Design review of a minibinder against a jacalin-type lectin domain-containing protein

The target is a jacalin-type lectin domain-containing protein from a Gammaproteobacteria bacterium.

Target sequence: MRHVGLRSDAKDIASQEQLFVRDSTTLAASGTSVDFNGLPSSPHEFTLTFHGVSLSGASQIVVLLGTSSSFENTGYNCHSSRTGGSSAATQAYTIGIVFANTGASDVFGGVLKITRQSGNTYAFEGSLGCTGYIVDTSGSKALSGVLTRIRVTAFNGTDSYDGGTLGLAREGLL

Starting binder sequence: MSEDSFDLTKIPPEVFEKFLREVYRLMKTKSPREVAEFILDFLIEHGVLPPPQEGMIGPLPHDPEIEKELLKLWRKEWERRQ

All structures and binding outcomes described here are computational predictions, and none has been measured.

1. The variant p.Pro50Lys + p.Ile57Val leaves the calculation essentially indifferent. Both mutations lie in binder loop positions that make no lasting contact with the target, before or after. Adding a charge at one and trimming a methyl group from the other therefore changes little at the interface, and the starting design remains the parent sequence.

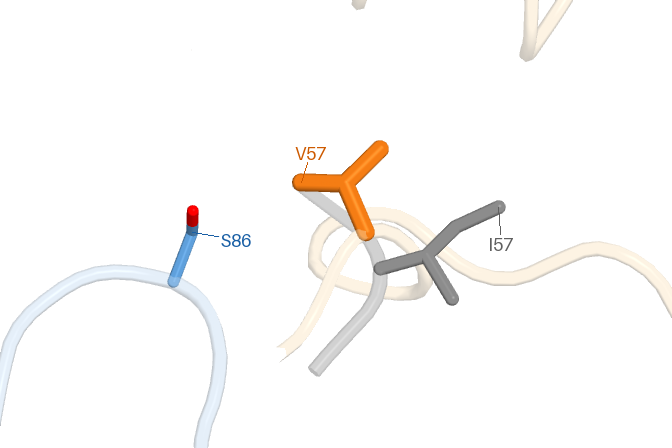
The p.Ile57Val mutation near target Ser86, with the old side chain in gray, the new one in orange and target residues in blue. Dashes in these pictures mark polar contacts in a single prediction; only those that persist from model to model count as bonds in the text.

2. The calculation strongly disfavors p.Leu20Ile + p.Tyr24Asn + p.Leu60Tyr. In the parent's first helix, Leu20 rests against target Phe155. Binder Tyr24 lies against target Ser59, Phe155 and Asn156 and hydrogen bonds to Gln60 and the backbone of Ala58, while the binder's loop residue Leu60 only grazes target Thr102. The variant cannot be placed reliably on the target. Asparagine lacks tyrosine's reach and ring surface, which makes position 24 a plausible cause, although the other mutations may contribute.

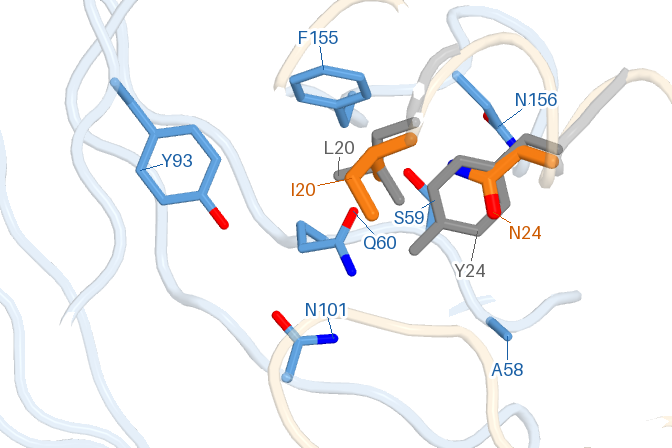
The p.Tyr24Asn and p.Leu20Ile mutations laid onto the parent's pose, with target Ala58, Ser59, Gln60, Phe155 and Asn156.

3. The combination p.Pro13Ile + p.Phe16Ile + p.Pro61Tyr is heavily disfavored. In the parent's first helix, Pro13 sits against target Ala92 and Thr94, and Phe16 against target Gln91 and Tyr93. Binder Pro61, in a loop, brushes target Ala58, Gln60 and Thr102. No dependable binding mode emerges for the variant. It gives up an aromatic face and the backbone restraint of both prolines, and any of these losses could matter.

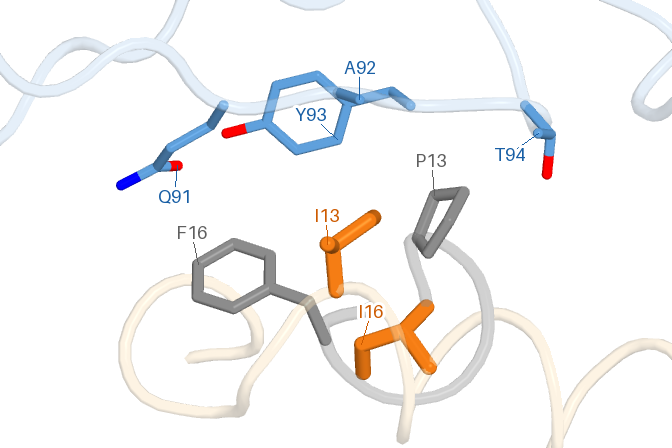
The p.Pro13Ile and p.Phe16Ile mutations beside target Gln91, Ala92, Tyr93 and Thr94.

4. With p.Leu20Asn + p.Phe38Lys + p.Pro59Leu, the design is disfavored by the calculation. Binder Asn20 still meets target Phe155, but a polar amide probably suits that ring less well than leucine. In the binder loop, Pro59 fits against target Gln91, whereas Leu59 only skims Gln91 and Asn101. Position 38, in the second helix, stays clear of the target, though replacing phenylalanine with lysine could affect the binder's own fold. A new contact between binder Phe6 and target Ala89 does not make up the difference.

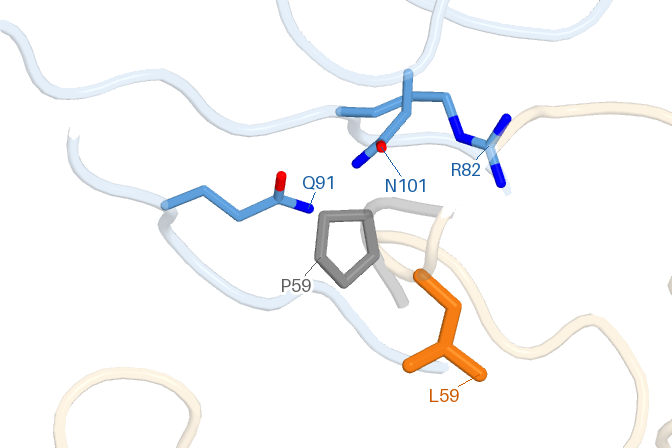
The p.Pro59Leu mutation with target Arg82, Gln91 and Asn101.

5. The calculation favors p.Glu37Arg + p.Ile57Val + p.Leu71Ile, which becomes the parent sequence. Binder positions 37 and 71, in the second and third helices, make no sustained target contact in either form. Binder Val57 now lightly touches target Arg82 and Ser87. The same valine brought no gain alongside p.Pro50Lys in variant 1, so it cannot simply take the credit, and the contacts do little to explain the improvement.

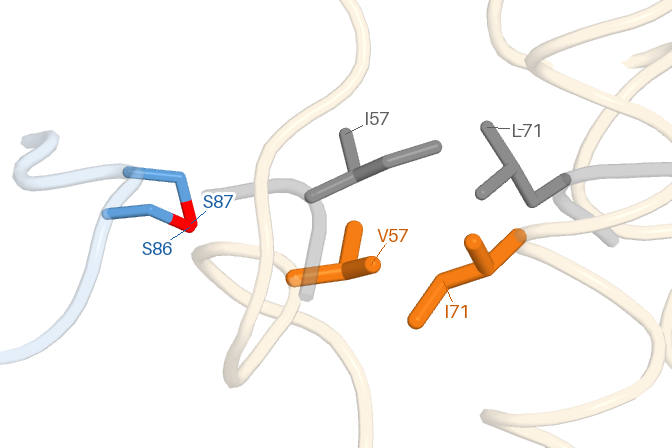
The p.Ile57Val and p.Leu71Ile mutations, with target Ser86 and Ser87.

6. The variant p.Glu17Ala + p.Leu20Arg + p.Pro61Leu is sharply disfavored. Glu17, in the parent's first helix, lies among target Tyr93, Thr94, Ile95 and Phe155, and hydrogen bonds to the Thr94 side chain and the backbone of Thr94 and Ile95. Alanine cannot supply those bonds. Arginine at binder position 20 also brings a charge to the leucine's site beside target Phe155, and the lightly contacting Pro61 is lost. The prediction finds no convincing placement, and the mutations cannot be judged separately.

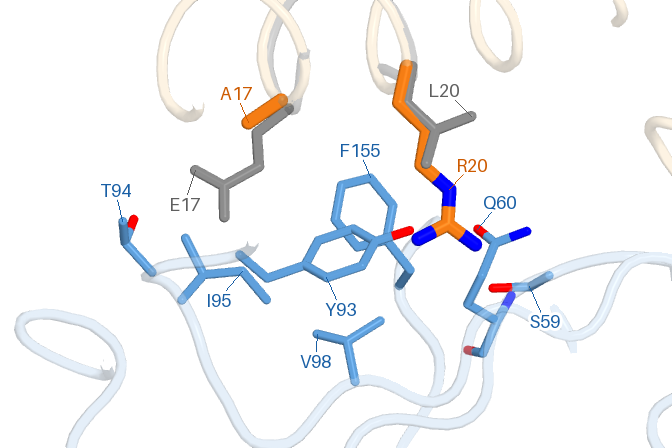
The p.Glu17Ala and p.Leu20Arg mutations laid onto the parent's pose, with target Tyr93, Thr94, Ile95 and Phe155.

7. On its own, p.Leu60Phe is favored by the calculation, and it joins the parent sequence. This binder loop residue merely trades a glancing contact with target Thr102 for one with Asn101. The clearer changes are elsewhere: binder Tyr24 settles against target Ala58, and binder Val57 against target Arg82 and Gly84. The larger, flat side chain may help by shaping the loop so that other residues seat better.

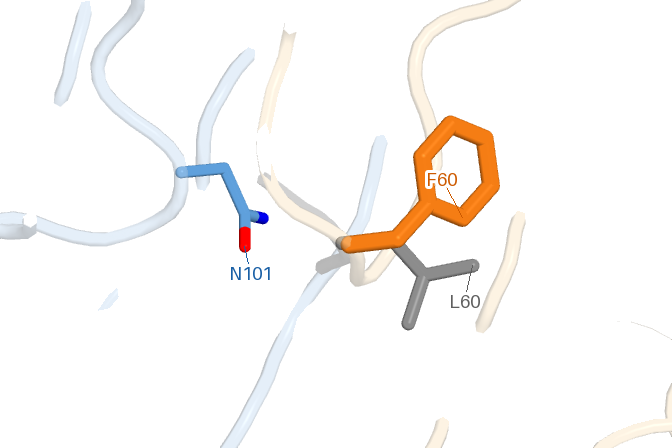
The p.Leu60Phe mutation next to target Asn101.

8. The single mutation p.Pro13Phe is strongly disfavored. The parent's Pro13 nestles against target Ala92, Tyr93 and Thr94, where a strand gives way to a loop, and with phenylalanine the model has no trustworthy pose. Proline is compact and well suited to the start of a helix. The aromatic replacement may crowd the target, loosen the start of the binder's first helix, or both.

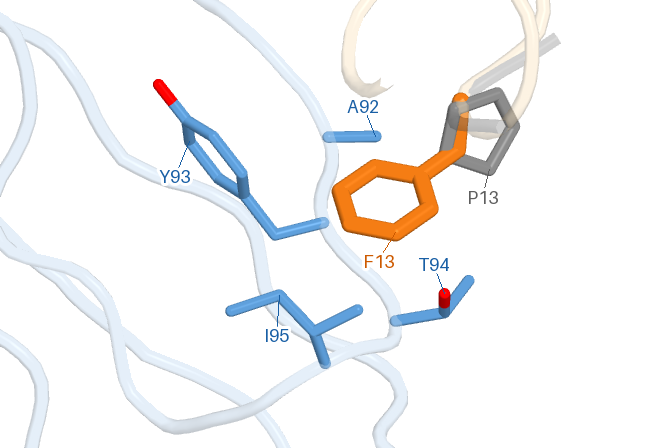
The p.Pro13Phe mutation laid onto the parent's pose, with target Ala92, Tyr93, Thr94 and Ile95.

9. For p.Phe16Ser + p.Glu17Leu + p.Arg21Met, the calculation is strongly unfavorable. All the mutations fall on the contact face of the binder's first helix. Serine removes the ring that lies against target Gln91 and Tyr93, leucine cannot make glutamate's hydrogen bonds to target Thr94 and Ile95, and methionine replaces the arginine resting on target Phe155. The complex is no longer predicted with confidence. Nonpolar bulk at positions 17 and 21 is evidently not enough to hold it in this combination.

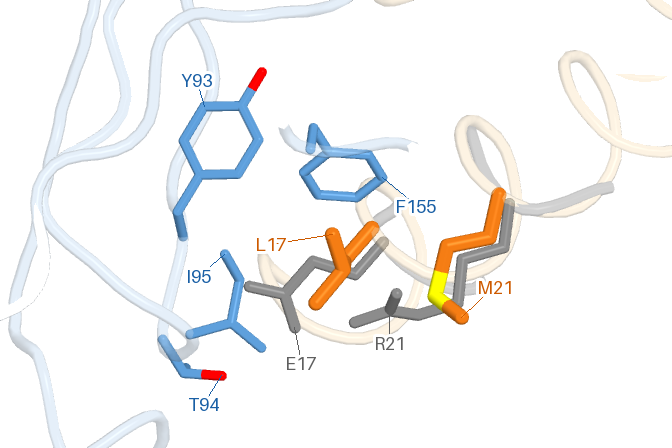
The p.Glu17Leu and p.Arg21Met mutations laid onto the parent's pose, with target Tyr93, Thr94, Ile95 and Phe155.

10. The pair p.Lys10Glu + p.Pro50Lys is favored and is carried into the parent sequence. Neither binder loop position has a persistent target contact, before or after. Elsewhere, binder Asp4 comes to rest on target Ser87 and binder His62 gains a backbone-to-backbone hydrogen bond with target Ala104, while binder Val57 leaves target Gly84. An indirect effect through charge or loop shape is plausible. The lysine was part of a neutral pair in variant 1, but the different background prevents crediting the glutamate alone.

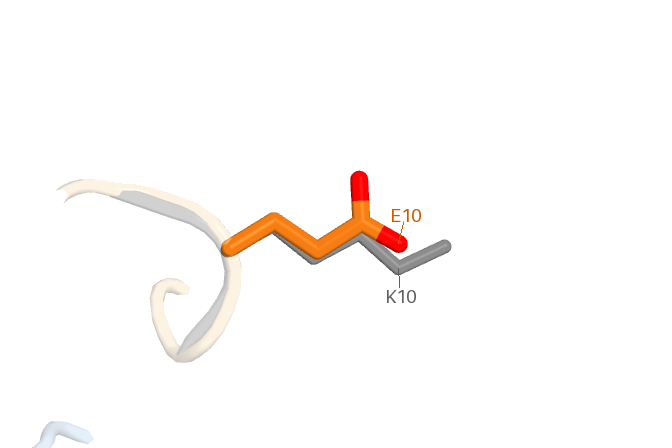
The p.Lys10Glu mutation, with no target residue close enough to be drawn.

11. The calculation heavily disfavors p.Glu17Lys + p.Leu20Phe + p.Lys28Glu, all in the binder's first helix. Lysine at position 17 replaces a hydrogen bond acceptor with a donor, a likely mismatch for the backbone amides of target Thr94 and Ile95. Phenylalanine adds bulk where Leu20 meets target Phe155, and glutamate reverses the charge of a residue that only brushes target Thr158. The variant's position on the target is unresolved. As in variants 6 and 9, losing Glu17 is a likely contributor, though it is not isolated.

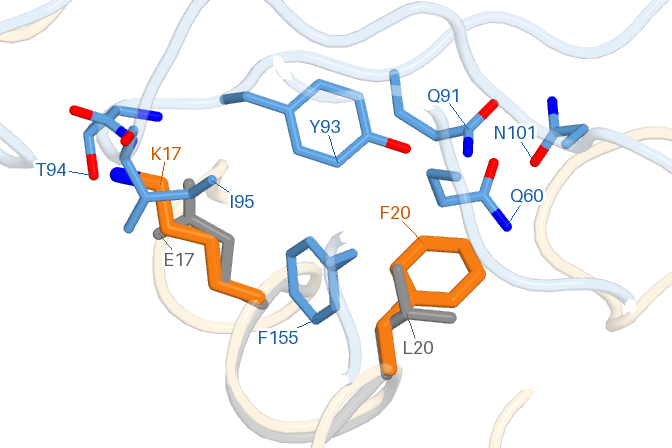
The p.Glu17Lys and p.Leu20Phe mutations laid onto the parent's pose, with target Tyr93, Thr94, Ile95 and Phe155.

12. Taken alone, p.Val57Tyr is disfavored by a wide margin. In the current parent, this loop valine tucks against target Arg82, Ser87, Ala88 and Tyr133, and its backbone hydrogen bonds to Ser87. Tyrosine keeps that bond and adds a backbone bond to Arg82, but of its side-chain packing only Arg82 remains. Binder Ser5 also loses its hydrogen bond to the backbone of target Ala88, and binder His62 loses target Asn101 and Ala104. The ring seems too large for the site, disturbing contacts well beyond it.

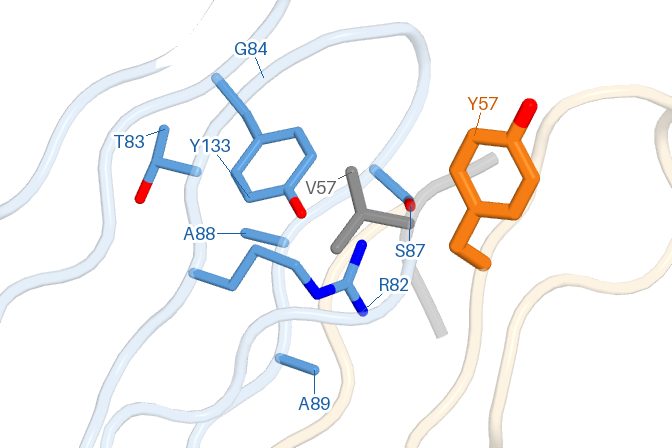
The p.Val57Tyr mutation among target Arg82, Ser87, Ala88 and Tyr133.

13. The variant p.Pro13Val + p.Leu20Arg is strongly disfavored by the calculation. It alters the binder's first helix where Pro13 meets target Ala92, Tyr93 and Thr94 and where Leu20 meets target Phe155, and it yields no credible docked arrangement. Valine is near proline in size but lacks its backbone constraint, while arginine is long and charged for a site beside an aromatic ring. Either could be responsible.

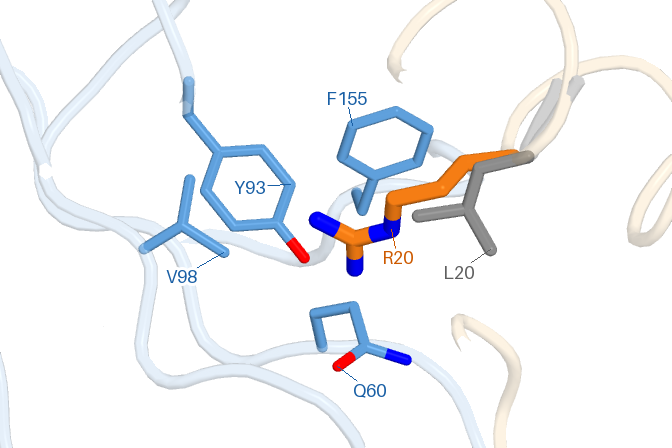
The p.Leu20Arg mutation laid onto the parent's pose, with target Gln60, Tyr93, Val98 and Phe155.

14. By itself, p.Pro13Leu is heavily disfavored. The parent's close fit against target Ala92, Tyr93 and Thr94 gives way to an uncertain pose. Leucine and phenylalanine each have this effect alone, and the variants containing isoleucine or valine at this binder position fare similarly. This suggests that proline's shape and backbone restraint matter more here than hydrophobicity.

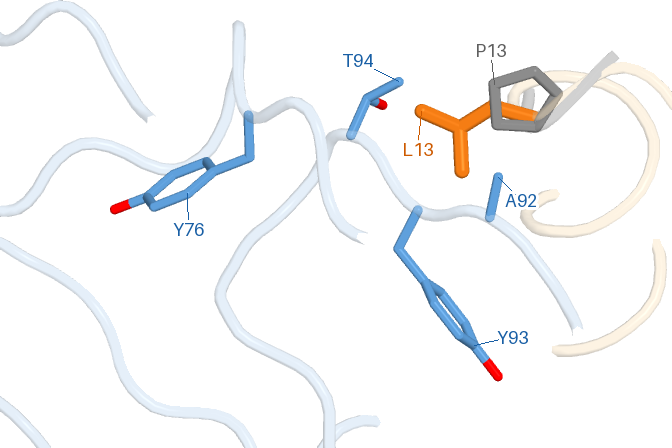
The p.Pro13Leu mutation laid onto the parent's pose, with target Tyr76, Ala92, Tyr93 and Thr94.

15. The calculation strongly disfavors p.Phe6Met + p.Pro61Trp + p.His62Ala, all in binder loops. Met6 keeps the backbone hydrogen bonds to target Ala88 and Thr90 but loses phenylalanine's contact with Ala89, and Trp61 gives up proline's faint target contacts. Binder His62 lies against target Asn101 and pairs backbone to backbone with Thr102 and Ala104, whereas Ala62 meets only target Ala58. Alanine could form the same backbone bonds, so their loss suggests that the loop has shifted. Binder Asp4, Ser5 and Tyr24 also lose contacts with target Ser87, Ala88 and Ala58, respectively.

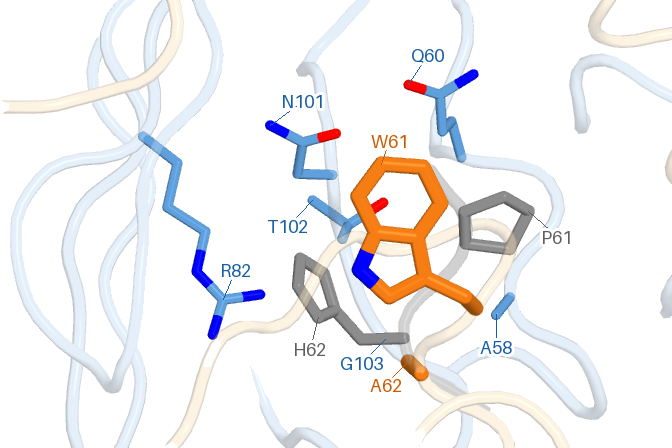
The p.His62Ala and p.Pro61Trp mutations with target Ala58, Gln60, Asn101 and Thr102.

The best design overall is variant 10, which carries p.Lys10Glu + p.Glu37Arg + p.Pro50Lys + p.Ile57Val + p.Leu60Phe + p.Leu71Ile. The calculation favors it greatly over the starting design and predicts its interface with confidence.

Final binder sequence: MSEDSFDLTEIPPEVFEKFLREVYRLMKTKSPREVARFILDFLIEHGVLKPPQEGMVGPFPHDPEIEKELIKLWRKEWERRQ

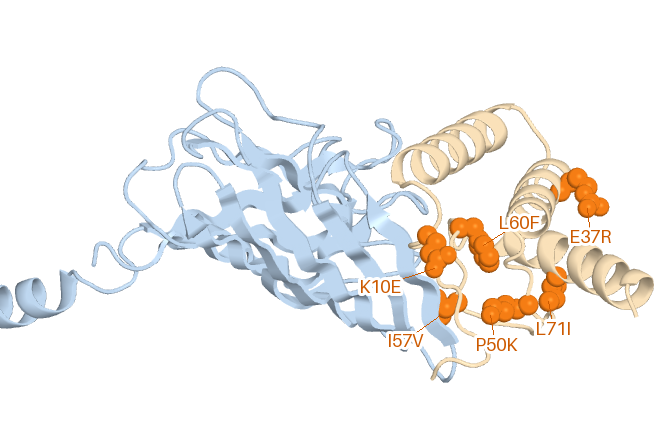
The whole final complex, with the target in pale blue, the binder in pale orange and the side chains that differ from the start as orange spheres.

Against this target, the predictions favor keeping the contact face of the binder's first helix intact. That means proline at 13 against target Ala92 to Thr94, an aromatic ring at 16 against Gln91 and Tyr93, and a carboxylate at 17 to hydrogen bond with Thr94 and Ile95. Binder Leu20, Arg21 and Tyr24 surround target Phe155, with the tyrosine also bonding to Ala58 and Gln60. Of these binder positions, only 13 is tested alone, so the case for the others rests on contacts and combined mutations.

The predictions also favor backbone pairing of binder Phe6 and Leu8 with the target strand at Ala88 to Thr90, and of binder His62 with target Thr102 and Ala104. In the binder's long loop they favor a small branched side chain at 57 and phenylalanine over leucine at 60, with Pro59 and Pro61 retained. The changes to avoid are a large ring at 57, hydrophobic replacements for Pro13, and combinations that remove Glu17 or Tyr24. The computed gains all come from positions that begin with little or no target contact, which makes such positions the more promising place to vary.